# Changing a nanobody against a Bacillota hydrolase

The target was a gamma-glutamyl-gamma-aminobutyrate hydrolase family protein from Bacillota, possibly a single domain of it.

Target sequence: MKPIIGILPLFDEKKESYWMLPGYMKGIANAGGIPVMLPFIENIEDIKQLSENFDGFLFTGGPDIDPAYCHKVVSFC

Starting nanobody, numbered sequentially along the chain: QVQLQESGGGLVQAGGSLRLSCAASERGAVIFAMGWFRQGPGKEREFAAAINVNRGSTYYADSVKGRFTISRDNDKNTVYLQMNSLKPDDTAVYYCAALALTPGYGGPPLNAFNYWGQGTQVTVSS

Predicted complex (target, then binder):
Amino acid sequence: MKPIIGILPLFDEKKESYWMLPGYMKGIANAGGIPVMLPFIENIEDIKQLSENFDGFLFTGGPDIDPAYCHKVVSFC
Amino acid sequence: QVQLQESGGGLVQAGGSLRLSCAASERGAVIFAMGWFRQGPGKEREFAAAINVNRGSTYYADSVKGRFTISRDNDKNTVYLQMNSLKPDDTAVYYCAALALTPGYGGPPLNAFNYWGQGTQVTVSS
């Protein structure tokens, strides 16, 4: 069963939009995980439910994603 | 939001054992993972062990695999690092760390255990 990895995006204030470079999702998929982009969530109980139902989380924000890091994230699952 | 308090460090002879503890208190955050990092004299901080607090899966650096065991107590939000067969090279400050999710927070980039304890000194003498 593939691990489900929640990927936390950036927010662009000018476009009022969540975004991430596609390498984050592709890197998780290539490493054998199921990538899921998440919004920012304000409700603590919703965050708790997510943390209990996802196998891992990845915070975005760096300029380049290293494929070896994506393999580490998936392997920790 | 998350406060981490290590205990159990000290001086021990090579071949001996120590058990580190890390108690977490969380306010407005949800801890997903906890772990231990260490920094030896003149060295970079390095990963030692981690545990997923929901699934219980454990992860170890190659340098400690088979000698260290990470475990947790869900009821007390506490993780332990059992360190056996200690070597002088294990001498380091050991830091407890947590990966926690917080409301409205996008998180720091990659490699981000985002909460850290003050550290506890482990010294292994020959």

All structures, and every verdict on whether binding rose, fell or held, came from computation rather than measurement.

## Round 1: L101D/P103N/P108L

In the binder's CDR3, Leu101 packed against the target's Ile47, Phe57 and Phe59, Pro103 against Glu42, Ile44 and Ile47, and Pro108 grazed Phe59. The combination was predicted to be very harmful, and no reliable pose emerged. Putting polar groups on a largely hydrophobic patch was probably costly, although no single change could be blamed.

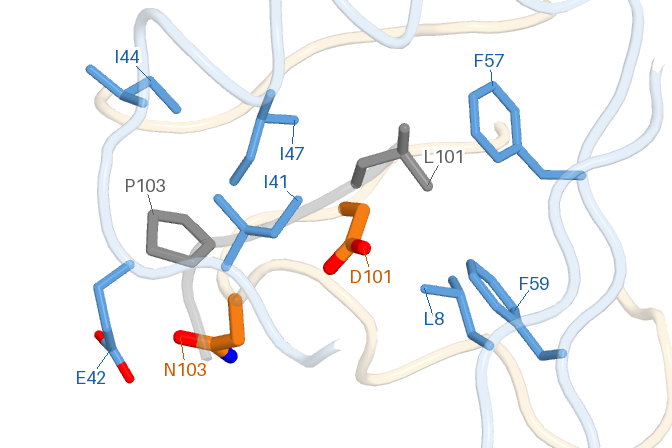
L101D and P103N laid onto the earlier pose near target Ile44, Ile47, Phe57 and Phe59, with old side chains gray, new ones orange and target residues blue. Only one of the repeated predictions is pictured each time, with dashes for its possible hydrogen bonds; only those that persist from model to model count as bonds in the text.

## Round 2: V30P/R55Y/P109R

Binder Val30 (CDR1) lay against the target's Ile44, Ile47 and Lys48, Arg55 (CDR2) formed a salt bridge with target Asp55, and Pro109 (CDR3) rested on Gly61. This variant was predicted to bind far worse and could not be placed with confidence. Tyrosine cannot form that salt bridge, which was one plausible cause.

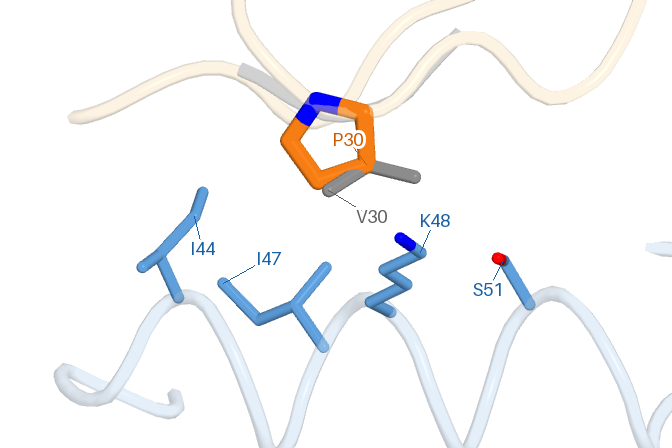
V30P laid onto the earlier pose beside target Ile44, Ile47 and Lys48.

## Round 3: G104L

Gly104 in CDR3 made a backbone-to-backbone hydrogen bond with the target's Ile41. Leucine was expected to reduce affinity. The pose became uncertain, and since leucine can make the same backbone bond, the contacts left the loss unexplained.

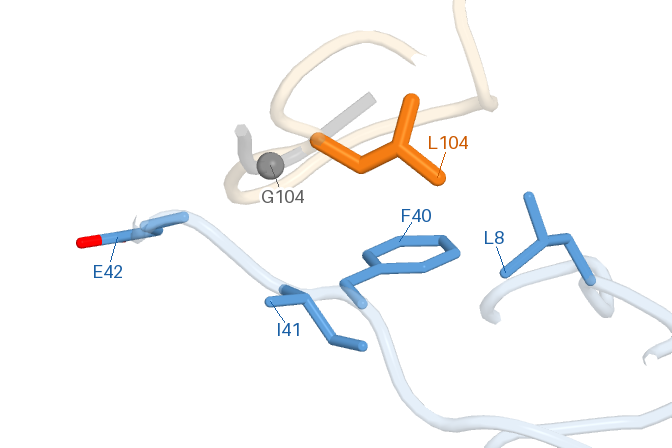
G104L near target Phe40, Ile41 and Glu42.

## Round 4: F32L

Phe32 in CDR1 sat against the target's Ser51, Asp55, Gly56 and Phe57. The change was predicted to be harmful, leaving no dependable pose. Leucine is hydrophobic too, but it may have covered this surface less well than a flat ring.

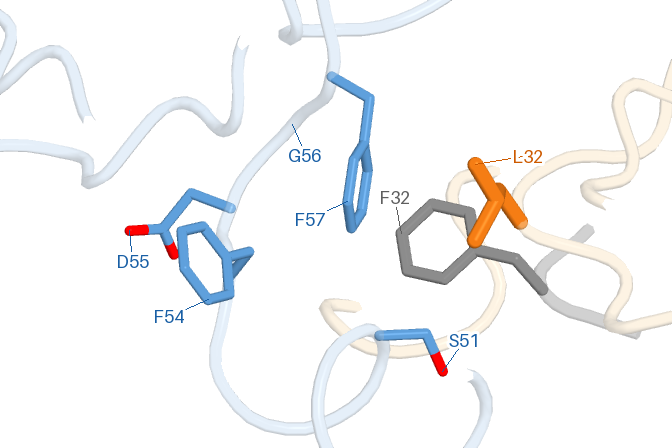
F32L near target Ser51, Asp55, Gly56 and Phe57.

## Round 5: A29G/F32Y

Binder Ala29 only brushed the target's Ile44, while Phe32 again held its patch from Ser51 to Phe57. The pair was predicted to bind worse, and its placement was unresolved. The added hydroxyl may have fitted poorly, or glycine may have loosened CDR1.

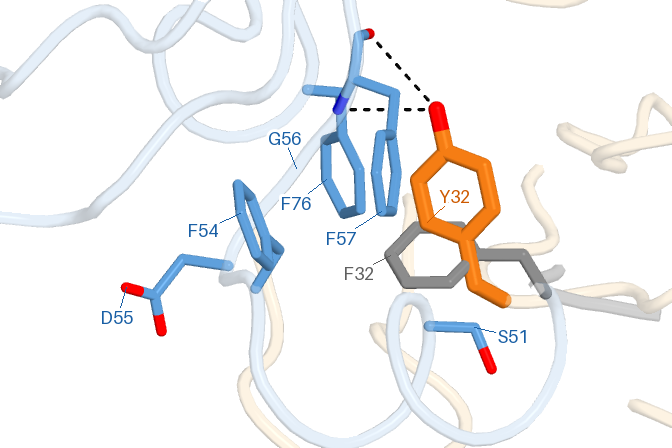
F32Y near target Ser51, Asp55, Phe57 and Phe76.

## Round 6: T102S

Thr102 in CDR3 made only glancing contact with the target's Ile41 and Ile47. Serine was predicted to be harmless but no better, and was not kept. It made the same light contacts, suggesting that threonine's methyl group mattered little. Elsewhere, binder Phe113 came to rest on target Phe76.

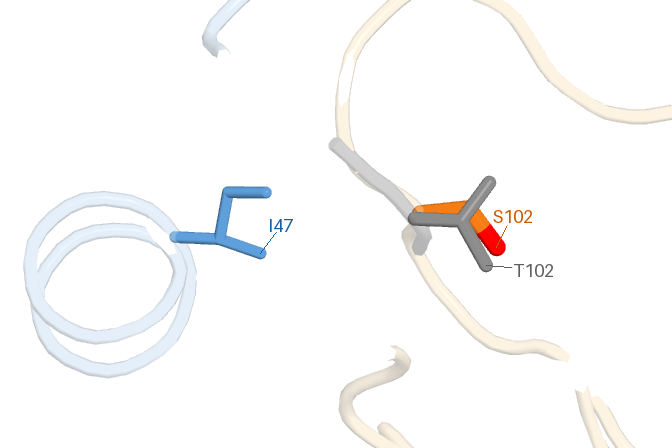
T102S beside target Ile47.

## Round 7: T102L/G106F

Alongside Thr102, with its light contacts, binder Gly106 skimmed the target's Leu8, Pro9, Phe40 and Phe59. Predicted affinity stayed about the same, so neither change was adopted. Leu102 still only grazed Ile41 and Ile47, and Phe106 found no lasting partner. The extra hydrophobic bulk apparently went unused.

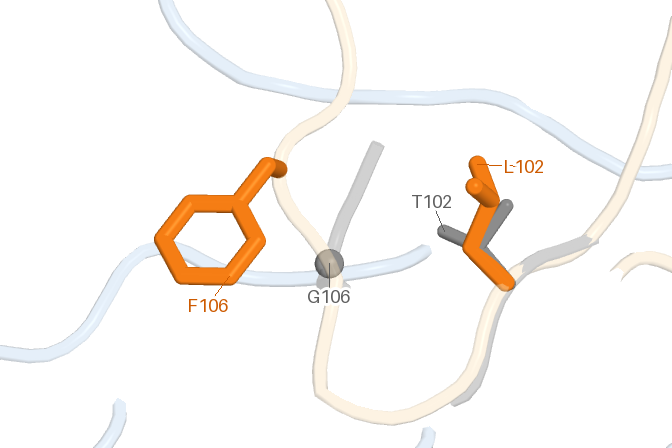
G106F and T102L, with the old binder laid onto the new pose and no target residue close enough to draw.

## Round 8: N54W/A100T/P103V

Asn54 in CDR2 hydrogen-bonded to the backbone of target Ser51 and leaned on Glu52. In CDR3, Ala100 brushed target Phe59, and Pro103 packed against Glu42, Ile44 and Ile47. Together the changes were expected to reduce affinity sharply, and no credible pose was found. Losing the small polar amide or proline's rigidity could each have contributed.

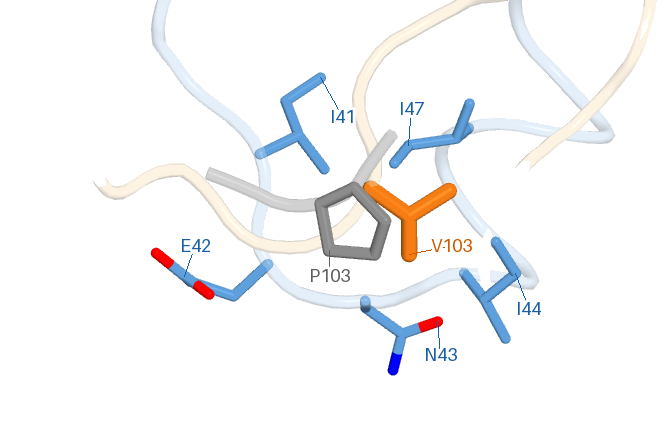
P103V laid onto the earlier pose near target Glu42, Ile44 and Ile47.

## Round 9: N52R/L99F/G104E

Binder Asn52 lightly touched the target's Asp55, Leu99 packed against target Phe59, and Gly104 bonded to the Ile41 backbone. The set was predicted to be harmful. Without a trustworthy pose, the cause remained unclear, though Glu104 might have been repelled by the target's Glu42.

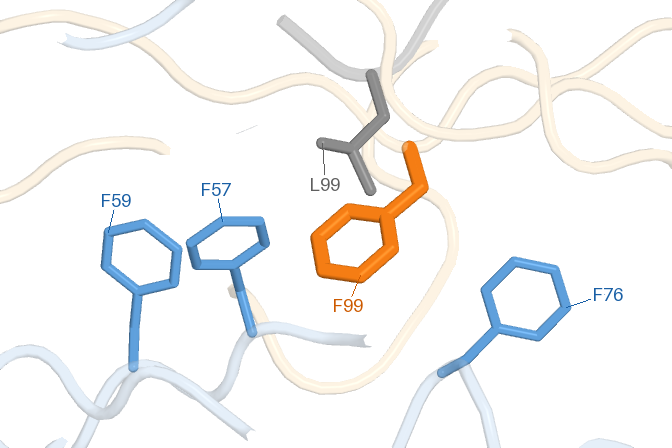
L99F near target Phe57, Phe59 and Phe76.

## Round 10: G104W

This change returned to binder Gly104, the backbone partner of target Ile41. Tryptophan was predicted to be harmless, with no net gain, and was not kept. It preserved the bond and packed against target Phe40, but the pose shifted. Binder Arg55 gained a hydrogen bond to the target's Asn53 backbone, while Tyr59 lost its hold on Phe76 and Leu99 its packing on Phe59. Gains and losses seemed to cancel, and size alone evidently did not explain leucine's result here.

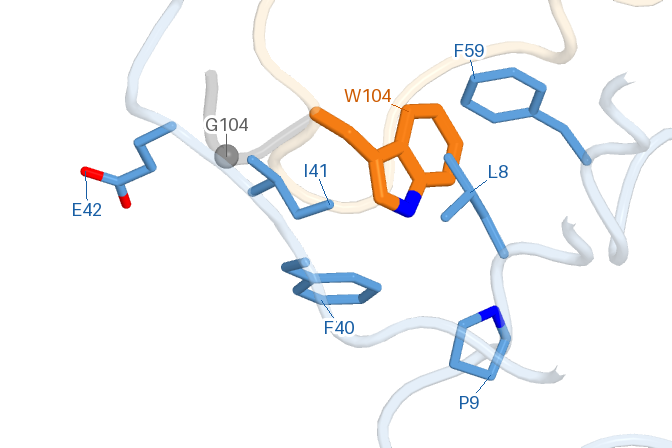
G104W near target Phe40, Ile41 and Glu42.

## Round 11: N54I/G104A/P108A

Binder Asn54 and Gly104 bonded to the backbone of target Ser51 and Ile41, respectively, and Pro108 grazed Phe59. The variant was predicted to bind worse, with no settled pose. Isoleucine's side chain cannot hydrogen-bond, a possible reason that could not be separated from the two alanines.

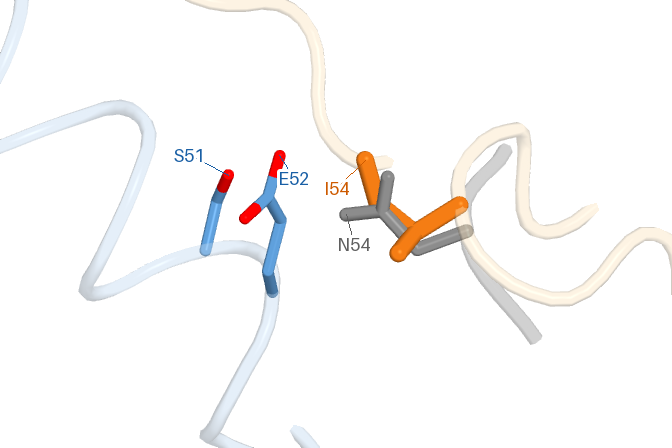
N54I beside target Ser51 and Glu52.

## Round 12: Y105G

Tyr105 in CDR3 had no consistent contact with the target. Glycine was expected to enhance affinity, and this became the best design so far. Gly105 only brushed target Phe40, too little to explain the gain. Dropping an idle ring may have let the loop settle more easily.

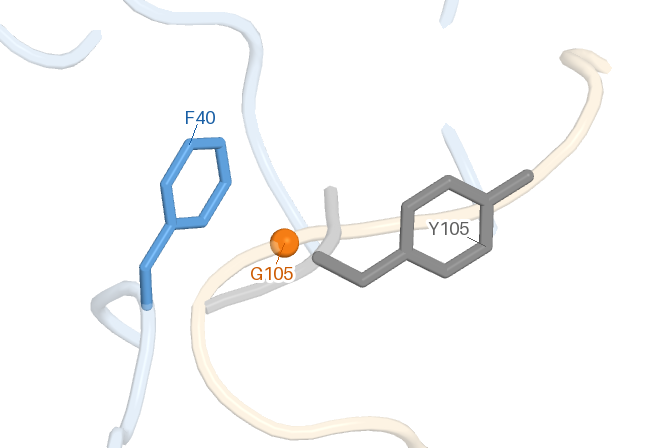
Y105G beside target Phe40.

## Round 13: Y59D/L99M/P108N

Binder Tyr59 (CDR2) packed against target Phe76 and hydrogen-bonded to its backbone. Leu99 packed against target Phe59, which Pro108 only grazed. The trio was predicted to be helpful and was carried forward with Y105G.

Asp59 kept the packing on Phe76 without the hydrogen bond, Met99 made no stable contact, and Asn108 packed against target Phe59. Binder Phe32 left Ser51, Asp55 and Gly56 for Phe59, while Ala33 and Ala50 closed onto Phe76. The benefit probably came from repacking around these two target rings, though no one change could take the credit.

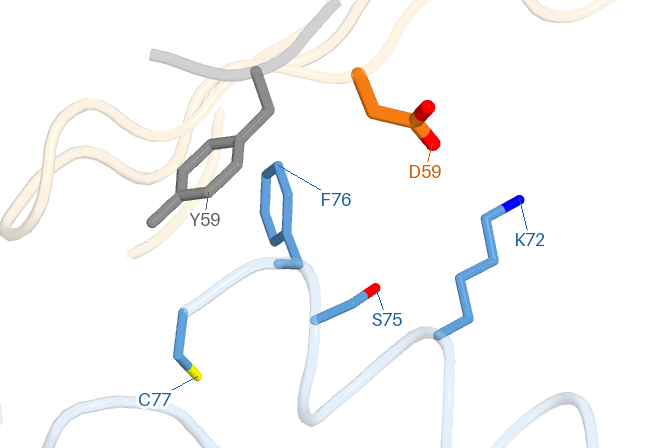
Y59D near target Lys72, Phe76 and Cys77.

## Round 14: A33Y

Ala33 in CDR1 now lay against the target's Phe76. Tyrosine was expected to reduce affinity. It still packed there, and binder Arg55 gained a bond to the target's Asn53 backbone. However, binder Asn52, Asn54 and Ser57 lost hydrogen bonds to target Phe76, Ser51 and Cys77, respectively. The larger ring probably pushed CDR2 out of position.

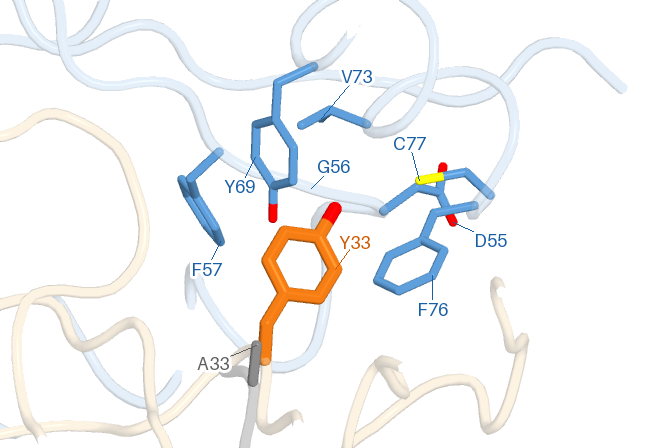
A33Y near target Phe57, Tyr69 and Phe76.

## Round 15: G28L/N54V

Gly28 in CDR1 skimmed the target's Ile44, and binder Asn54 hydrogen-bonded to both the backbone and side chain of Ser51. The pair was predicted to bind much worse. Leu28 added little, and Val54 lost steady contact. Binder Val30 came off Ile44, and Asn52 lost its bonds to the Asp55 and Phe76 backbone. New contacts with target Tyr69, Lys72 and Phe76 did not compensate. Losing the Ser51 anchor seemed the likelier cause.

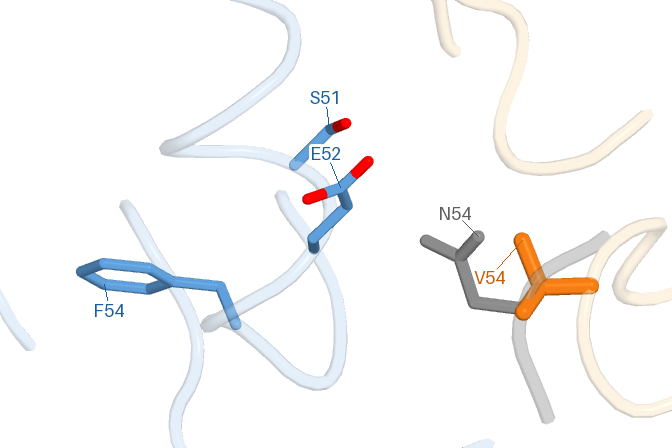
N54V near target Ser51, Glu52 and Phe54.

## Round 16: S57G/A112E

Ser57 in CDR2 hydrogen-bonded to the backbone of target Cys77, whereas Ala112 in CDR3 had no regular partner. These changes were predicted to be helpful, and both joined the best design so far. Gly57 merely brushed target Phe76 and Cys77, and Glu112 made no steady contact. The contacts did not account for the gain, but the Cys77 bond appeared dispensable.

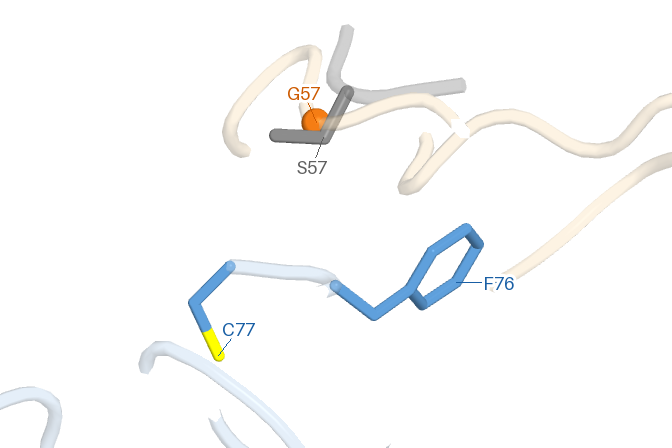
S57G beside target Phe76 and Cys77.

## Round 17: I51E/D59E/G104W

Binder Ile51 grazed target Phe76, Asp59 packed against it, and Gly104 bonded to the Ile41 backbone. A large drop in affinity was predicted. Glu51 and Glu59 touched Phe76 only lightly, Trp104 lost the Ile41 bond, and binder Arg55 lost its bond to the target's Phe54 backbone. Because G104W had been neutral in round 10, the glutamates or the altered background probably mattered. Position 51 usually faces a nanobody's core, where charge is unwelcome.

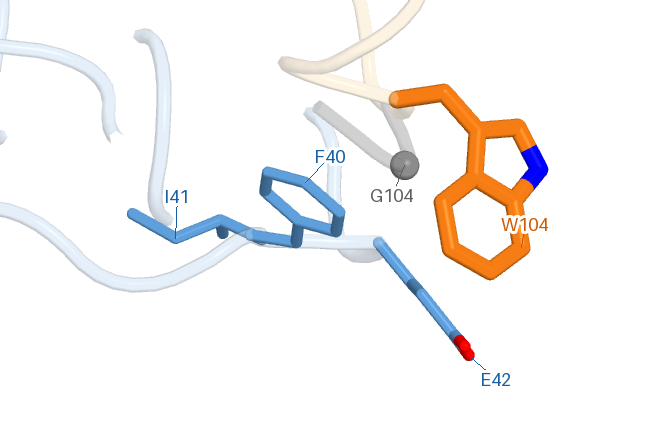
G104W near target Phe40, Ile41 and Glu42.

## Round 18: N54D/N108D

Binder Asn54 hydrogen-bonded to target Ser51, and Asn108 packed against Phe59. Turning both amides into acids was predicted to be very harmful. Asp54 kept a bond to Ser51, but not to its backbone, and sat close to the like-charged Glu52. Asp108 only grazed target Phe59, which binder Phe32 also left, and Arg55 lost its bonds to the target's Glu52 and Phe54 backbone. Charge repulsion and weaker packing were both plausible causes.

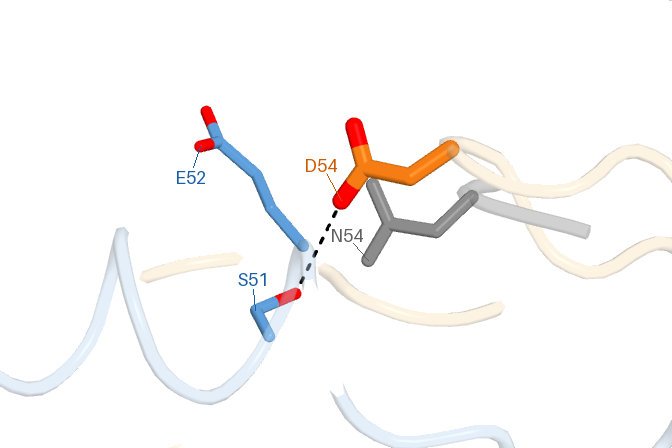
N54D beside target Ser51 and Glu52.

## What this target wants from a binder

The best design overall came from round 16 and carried S57G/Y59D/L99M/Y105G/P108N/A112E. It was predicted to bind far better than the starting nanobody, with a confidently modelled interface.

Final sequence: QVQLQESGGGLVQAGGSLRLSCAASERGAVIFAMGWFRQGPGKEREFAAAINVNRGGTDYADSVKGRFTISRDNDKNTVYLQMNSLKPDDTAVYYCAAMALTPGGGGNPLNEFNYWGQGTQVTVSS

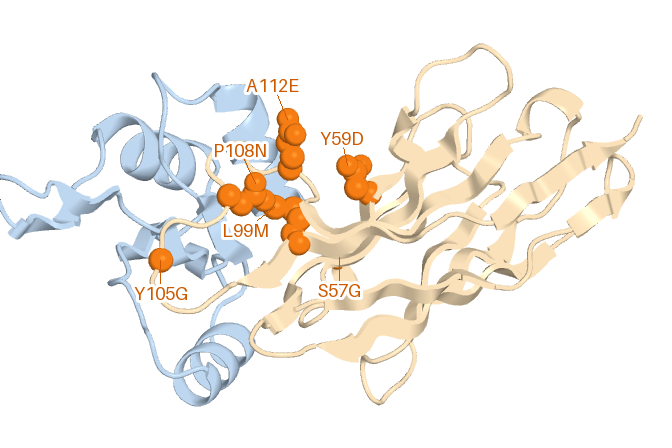
The final complex, with the target pale blue, the binder pale orange and side chains that differ from the start as orange spheres.

The predictions favored hydrophobic cover for the target's Ile44, Ile47, Phe57 and Phe59, supplied by binder Val30, Phe32, Leu101 and Pro103. Target Phe76 suited compact neighbors: binder Ala33, Ala50, Asn52 and Asp59. Binder Asn108 and Asn111 also packed against target Phe59, with Asn111 bonding to its backbone and to Tyr69.

Along the target's stretch from Ser51 to Asp55, the favored design used polar groups. Binder Asn54 bonded to Ser51, Asn52 to the Asp55 backbone, and Arg55 paired with the Asp55 side chain. Every variant that replaced Asn54 was predicted to bind worse, though always alongside other changes. In CDR3, the predictions favored glycine at 105 and a preserved backbone bond from 104 to target Ile41, while 102 was tolerant.

The predictions argued against bulk at binder position 33 and leucine at 32 or 104. Less certainly, since these came in combinations, they also disfavored new acids near the target's Glu52 or its hydrophobic patch.